# Design review: a minibinder against a Lactobacillaceae phage infection protein

Target sequence: MEADKVKAIFSTDEDGYITGYQQEFWDGKEWQTPFDTTDAVEVAPGDIDTIVMGATKLIDGQFVLDTSKQAELEAEANKVIPTPEQQMINALGLQNAQLAAKVTTLTEKLGGES

Starting binder, 81 residues: SEEAEIEFQGTVFRVVKENGVFRIFVRLAGETEFREAEILYVEEEPDRANAYYLVRFYAYVEDENGERRAVNANLPIKRRQ

Predicted structure:
């Protein structure tokens, strides 16, 4: 069942960024509204899909994306902290490459067969 | 395992993903215990920042009187190493 708008309520962090939400939904037989709607906002489902968790605010009934905050979240998420296993794999890979190079060098020196 | 917690109107949702399987626990407003919800639908997708994955679910949970309550939520779950 589709609707032009649904009622929704939002969770926000201390700075006002949306961190989650509940909305009306069709369960296959009936519409469910499993929350108190006194302070609910009517929103189009397509507008809800634009929310970037932690970077979108709800201001006067409108979703407002903070692109600087979004970039900050992306930068933090992209930090790579290798696990001990990954560090070992990288080290073993480098060691294998170095050993292969040494074998090639030694083979050329010893092999003089050419 | 990955998990997240969110609260709406006094109801607390705890979503756990372990070995690719979701389990959802709900402490309804005014209650003191979490109860495992019967999941009807759960969906995940990567967040646009690729920092989280977004979970939405519809479920039922029994309250302390044995009555089934429909519940839902949409929330991010931060990826763990």
């Amino acid at each position: 069942m589709e609707a032009d708008k649904v009622k929704a309520i939002f969770s926000t962090d201390e700075d006002g960024y949306i961190t989650g939400y509940q909305q009306e939904f069709w369960d296959g037989k009936e519409w469910q509204t499993p929350f108190d709607t006194t302070d609910a906002v009517e929103v189009a489902p397509g507008d809800i899909d634009t929310i970037v968790m932690g970077a979108t605010k709800l201001i006067d009934g409108q979703f407002v994306l903070d692109t600087s905050k979004q970039a900050e979240l992306e930068a933090e998420a992209n930090k790579v902290i290798p696990t001990p296993e990954q560090q070992m794999i990288n080290a073993l890979g480098l060691q294998n490459a170095q050993l292969a190079a040494k074998v090639t060098t030694l083979t050329e020196k010893l092999g003089g067969e050419s | 395992s990955e998990e997240a917690e969110i609260e709406f109107q006094g109801t607390v949702f705890r979503v756990v993903k372990e070995n690719g399987v979701f389990r959802i626990f709900v402490r309804l407003a005014g209650e003191t215990e979490f109860r495992e919800a019967e999941i009807l639908y759960v969906e995940e997708e990567p967040d646009r920042a690729n920092a989280y994955y977004l979970v939405r679910f519809y479920a039922y949970v029994e309250d302390e009187n044995g009555e089934r309550r429909a519940v839902n939520a949409n929330l991010p779950i931060k990826r763990r190493q």

The site on the phage infection protein comprised two strands, Ile9 to Ser11 and Thr19 to Gln23, with neighbouring loops and helices. Binder Phe8 lay against both strands, while binder Asn72 and Asn74 hydrogen-bonded along the second. Binder Ala49 and Ala51 met the target helix bearing Glu74 and Ala77. All structures and outcomes here were computed, and no binding was measured.

Each design was compared with the working design, the best up to that point, beginning with the starting binder.

1. Under p.Gln9Phe/p.Tyr58Phe, interaction with the target was predicted to be disfavoured. In a binder loop, Phe9 still touched target Ile9 but lost the glutamine's packing and backbone hydrogen bond with target Asp36. Binder Phe58 kept target Phe25 and added Gln23. The missing bond was a plausible cost, although the edits were not separated.

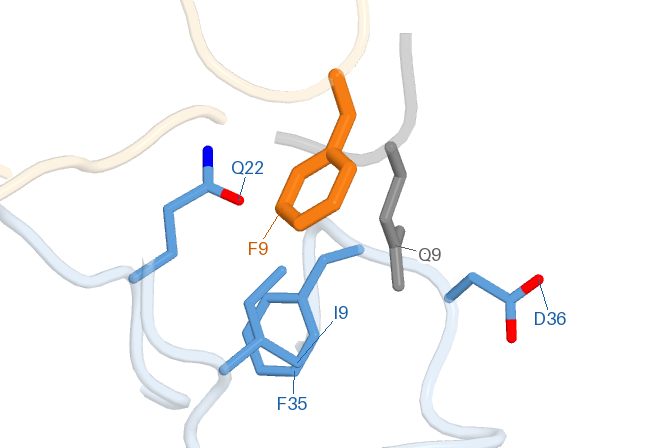
Binder p.Gln9Phe, old side chain gray and new orange, with target Ile9, Gln22, Phe35 and Asp36 in blue. Here and below, any dashes link polar atoms that lie close in one sampled model; the text goes by what most predictions agree on, which may be fewer bonds.

2. For p.Ile6Thr/p.Leu54Ile, the computed binding verdict was unfavourable. Ile6, in the binder's first strand, had rested against target Ser11 and Gly20, whereas the smaller, more polar threonine only grazed Ser11. Binder Ile54 fitted more closely against target Met53, so the loss at position 6 seemed the likelier cause.

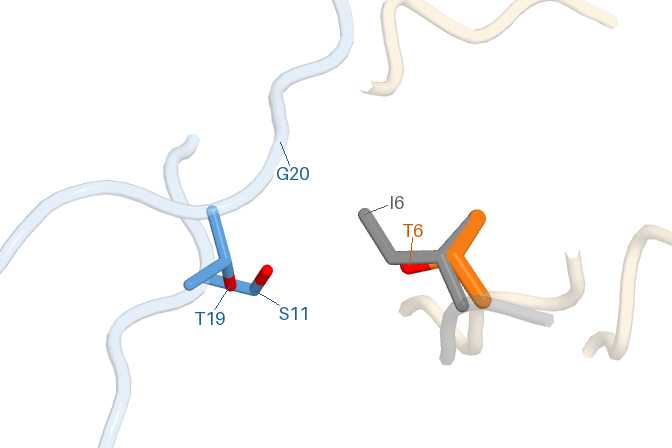
Binder p.Ile6Thr with target Ser11, Thr19 and Gly20.

3. With p.Phe8Asn, predicted affinity decreased sharply. The binder's ring had spanned target Ile9 to Ser11 and Gly20 to Gln22. Asparagine touched Ile9 and hydrogen-bonded to Ser11 but let go of the second target strand. One polar bond apparently could not replace a broad, buried nonpolar surface.

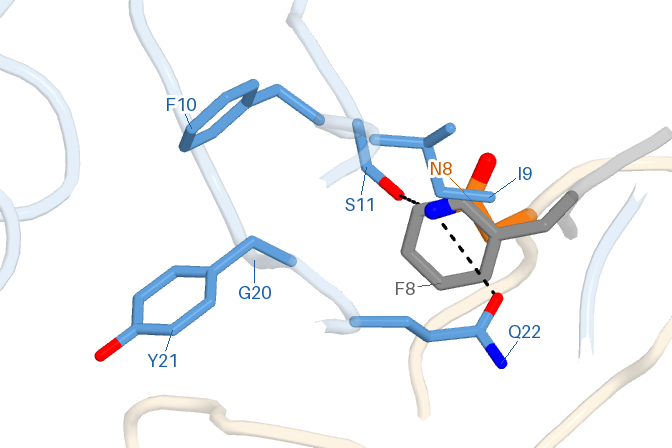
Binder p.Phe8Asn with target Ile9 to Ser11 and Gly20 to Gln22.

4. Under p.Phe8Lys/p.Tyr58Val, the modelled interaction was strongly disfavoured. The binder could not be placed reliably, leaving its new contacts unknown. Two rings had gone, one from the target strands and one from target Phe25. Given design 3, putting a flexible, charged side chain at position 8 may have been damaging enough alone.

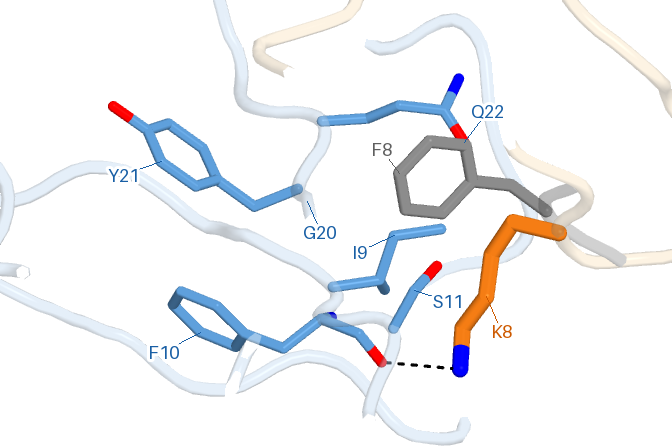
Binder p.Phe8Lys with target Ile9 to Ser11 and Gly20 to Gln22.

5. For p.Asn74Phe, the predicted binding verdict was neutral, and the edit was not kept. This position in the binder's sixth strand retained its backbone-to-backbone hydrogen bond with target Tyr21, which needs no particular side chain. The ring also reached target Met53, but binder Ala49 left target Glu74, perhaps offsetting that gain.

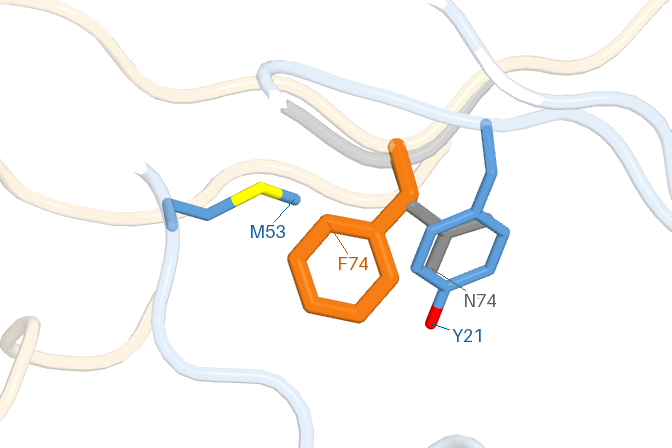
Binder p.Asn74Phe with target Tyr21 and Met53.

6. With p.Tyr60Ile, affinity was expected to stay about the same. Tyr60, in the binder's fifth strand, had only brushed target Asp27 and Gln32, and isoleucine made no lasting contact. There seemed little to lose at this fringe, and the working design kept its tyrosine.

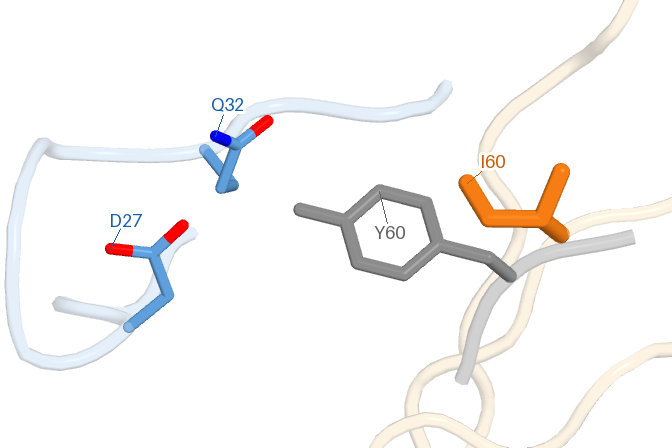
Binder p.Tyr60Ile with target Asp27 and Gln32.

7. Under p.Gln9Tyr, interaction was predicted to be disfavoured. Tyrosine stayed against target Ile9 and hydrogen-bonded to target Asp39, but gave up both the packing and the backbone bond with Asp36. Both aromatic replacements had now lost Asp36, suggesting that glutamine's slender, flexible amide suited this loop better.

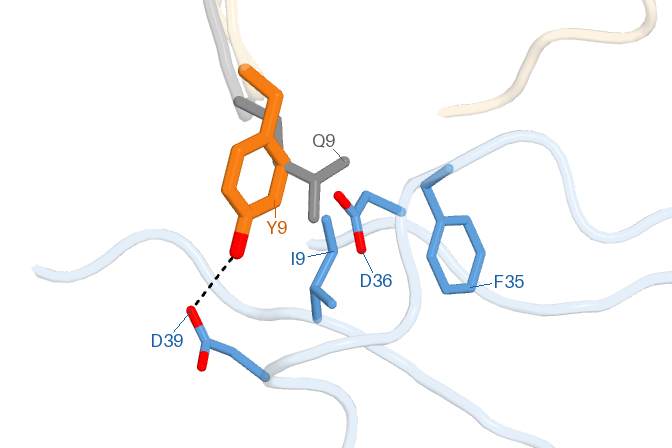
Binder p.Gln9Tyr with target Ile9, Phe35, Asp36 and Asp39.

8. For p.Leu75Tyr, the computed binding verdict was strongly unfavourable. In the binder's sixth strand, both residues merely skimmed target Thr19, Gly20 and Met53, so the local contacts did not explain it. Binder Ile6, however, came away from target Ser11 and Gly20, and binder Ala49 from target Glu74. The bulkier ring may have disturbed how the binder sat.

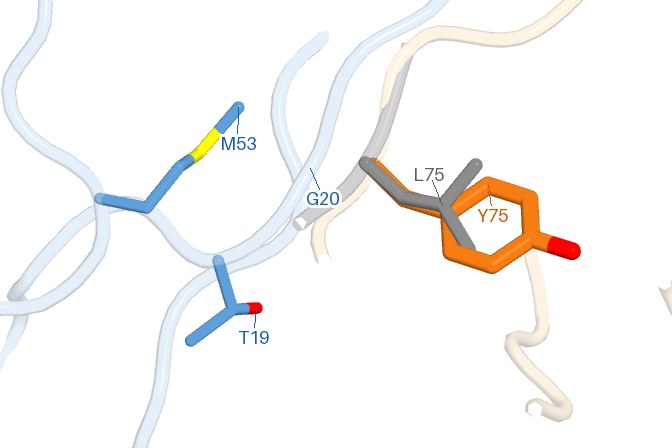
Binder p.Leu75Tyr with target Thr19, Gly20 and Met53.

9. With p.Arg48Tyr, predicted affinity increased. Arginine in this binder loop had hydrogen-bonded to the backbone of target Asp49. Tyrosine instead lay against target Val52 and Glu74, while binder Ala49 lost its own contact with Glu74. A ring covering valine and the carbon stem of glutamate probably suited this patch better than a mobile charge. This became the working design.

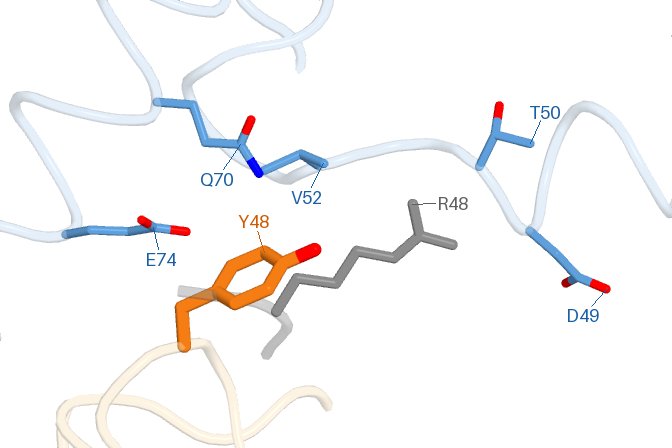
Binder p.Arg48Tyr with target Asp49, Val52, Gln70 and Glu74.

10. Under p.Phe8Leu/p.Asn74Met, the modelled interaction was strongly disfavoured. Binder Leu8 reached most of the ring's partners but missed target Gly20. Binder Met74 kept its backbone pairing with target Tyr21 and lost asparagine's additional hydrogen bond there. Since position 74 had tolerated phenylalanine, the smaller, nonplanar leucine was the likelier cause, though it was not tested alone.

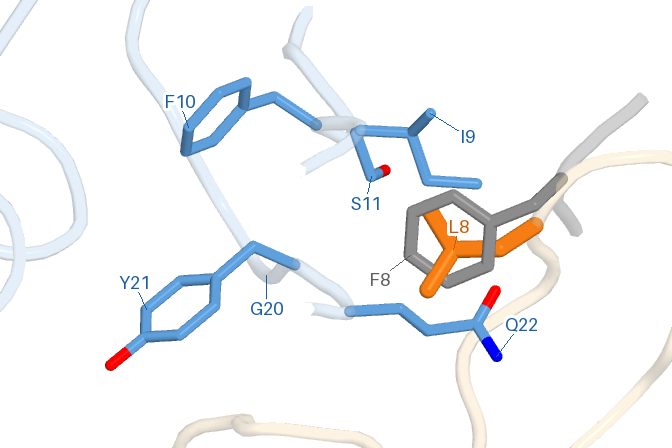
Binder p.Phe8Leu with target Ile9 to Ser11 and Gly20 to Gln22.

11. For p.Val71Ile, the predicted binding verdict was neutral. Either side chain in the binder's sixth strand made only glancing contact with target Phe25 and Pro34. The extra carbon apparently buried nothing useful, and valine stayed.

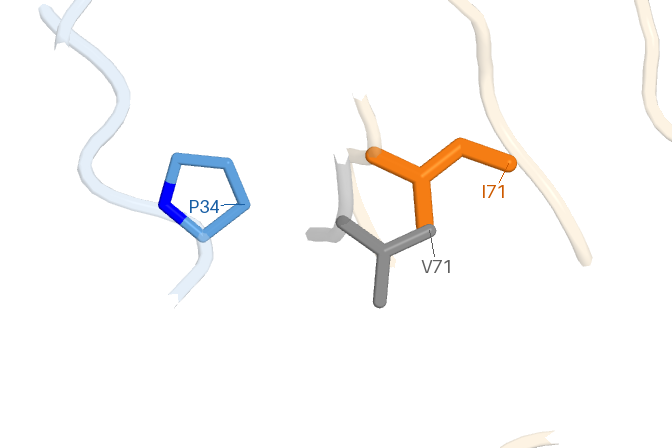
Binder p.Val71Ile with target Pro34.

12. With p.Asn74Thr, affinity was expected to increase. Threonine preserved the packing and backbone pairing with target Tyr21, without asparagine's additional bond. Binder Arg56 gained a hydrogen bond to that tyrosine, but had done so in design 5 without benefit. The contacts thus gave no clear reason, although threonine's branched side chain favours strands and may have steadied the pairing. The edit joined Tyr48 in the working design.

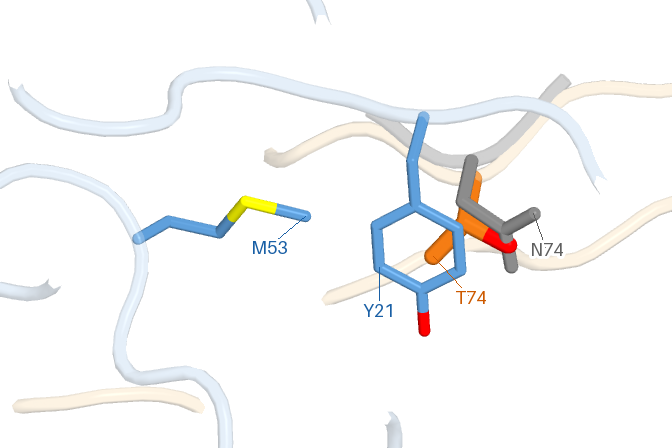
Binder p.Asn74Thr with target Tyr21 and Met53.

13. Under p.Asp47Leu/p.Arg56Lys, interaction was predicted to be favoured. In the binder's fourth strand, Leu47 lightly touched target Met53, where aspartate had lacked a steady partner. In the fifth, Lys56 hydrogen-bonded to target Gln23, replacing arginine's bond to target Tyr21 and salt bridge with Asp49. Binder Tyr60, Ala70 and Thr74 also settled against target Asp27, Phe25 and Met53, respectively. The benefit may have come from this wider fit, and neither edit could be credited alone. Both were carried forward.

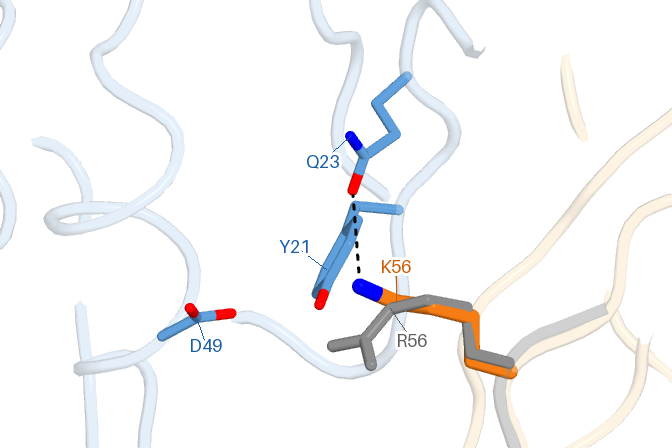
Binder p.Arg56Lys with target Tyr21, Gln23 and Asp49.

14. For p.Asn72Tyr, the computed binding verdict was unfavourable. From the binder's sixth strand, tyrosine added packing against target Tyr21 and Gln23 and still hydrogen-bonded to Gln23, though no longer to its backbone. Binder Lys56 lost its bond to that residue, and binder Leu40 and Tyr60 left target Asp27. The larger ring probably crowded a spot that the compact amide fitted.

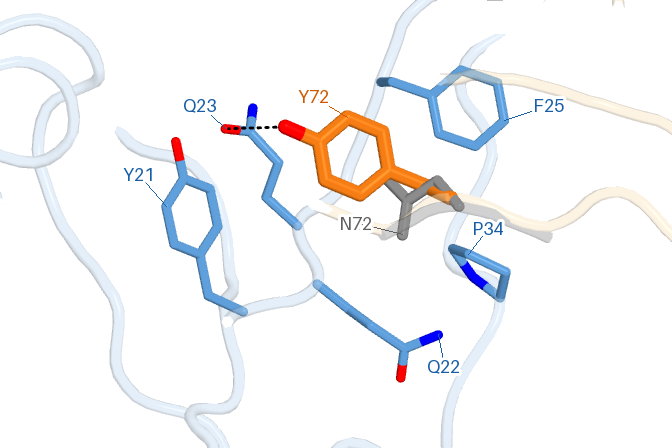
Binder p.Asn72Tyr with target Tyr21, Gln22, Gln23 and Phe25.

15. With p.Phe13Leu/p.Gln81Val, predicted affinity stayed roughly level. Position 13, in the binder's second strand, remained marginal to target Gln22. The binder's last residue traded packing against target Val80 for a faint touch on target Ile81, and binder Lys56 lost its bond to target Gln23. None of these contacts appeared decisive, and neither edit was kept.

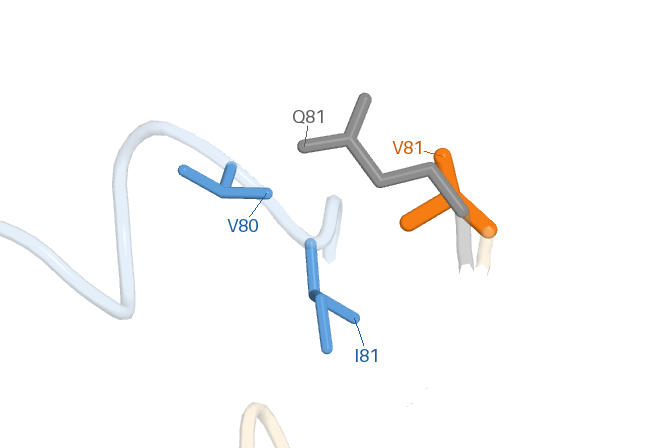
Binder p.Gln81Val with target Val80 and Ile81.

16. Under p.Phe8Tyr/p.Leu75Ala, the modelled interaction was disfavoured. Binder Tyr8 held target Ser11, Gly20 and Gln22 but lost Ile9, Phe10 and Tyr21, while binder Ala75 only grazed target Met53. Binder Ile6 and Gln9 lost packing too. The added hydroxyl may have displaced the ring, or the small alanine may have removed support within the binder.

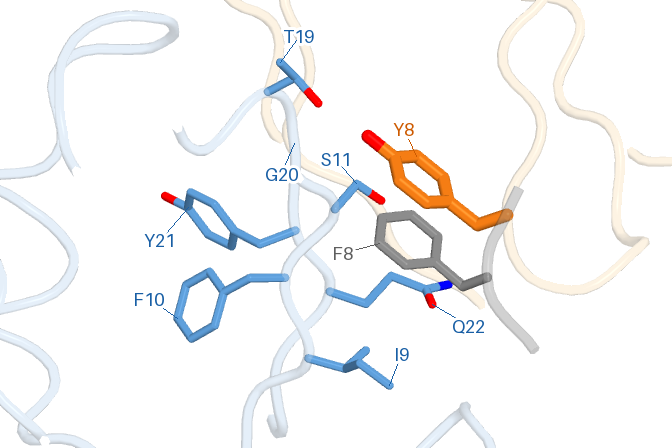
Binder p.Phe8Tyr with target Ile9 to Ser11 and Thr19 to Gln22.

17. For p.Ala73Leu, the predicted binding verdict was unfavourable. This residue in the binder's sixth strand scarcely met target Tyr21 and Gln22 before or after. Binder Tyr60 gained a hydrogen bond to target Gln32, but binder Ile6 left target Gly20 and binder Lys56 lost its bond to target Gln23. The extra bulk may have shifted the surrounding interface.

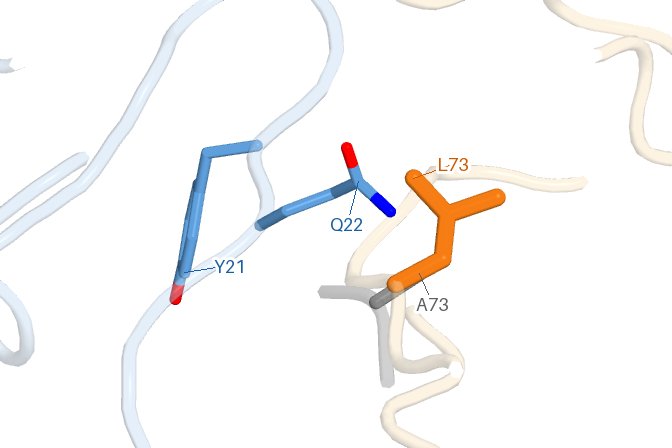
Binder p.Ala73Leu with target Tyr21 and Gln22.

The best overall was design 13, which carried p.Asp47Leu/p.Arg48Tyr/p.Arg56Lys/p.Asn74Thr. It ranked far above the start in the predictions, and its interface was modelled with confidence.

Final sequence: SEEAEIEFQGTVFRVVKENGVFRIFVRLAGETEFREAEILYVEEEPLYANAYYLVKFYAYVEDENGERRAVNATLPIKRRQ

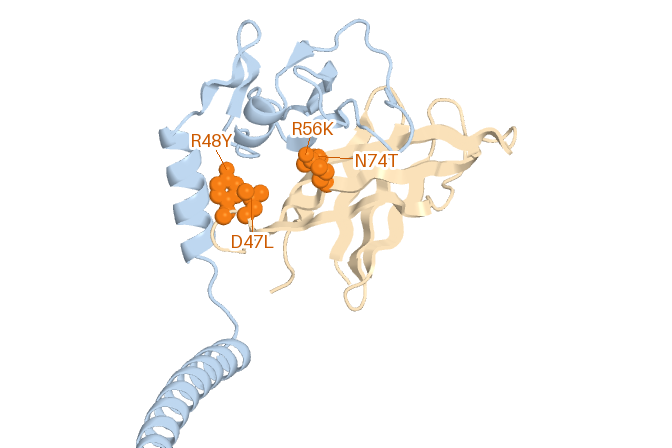
The final complex, target pale blue and binder pale orange, with side chains that differ from the start as orange spheres.

Above all, the predictions favoured phenylalanine at binder position 8, lying across both target strands. Every design that replaced it fared worse, although only asparagine was tested alone. Beside it they favoured Gln9, bonded to the backbone of target Asp36, and probably a nonpolar Ile6. Along target Tyr21 to Gln23 they preferred compact binder residues: Asn72, Ala73 and Thr74. Binder position 48 did better with tyrosine than arginine, its ring finally covering target Val52, Leu73 and Glu74, with a hydrogen bond to the backbone of Met53. Binder Leu47 and Lys56 were supported only as a pair.

The edits tried at peripheral binder positions 13, 60, 71 and 81 made little difference. The predictions argued against aromatic residues at binder position 9 and against added bulk at 72, 73 or 75, where larger side chains came with lost contacts elsewhere in the interface.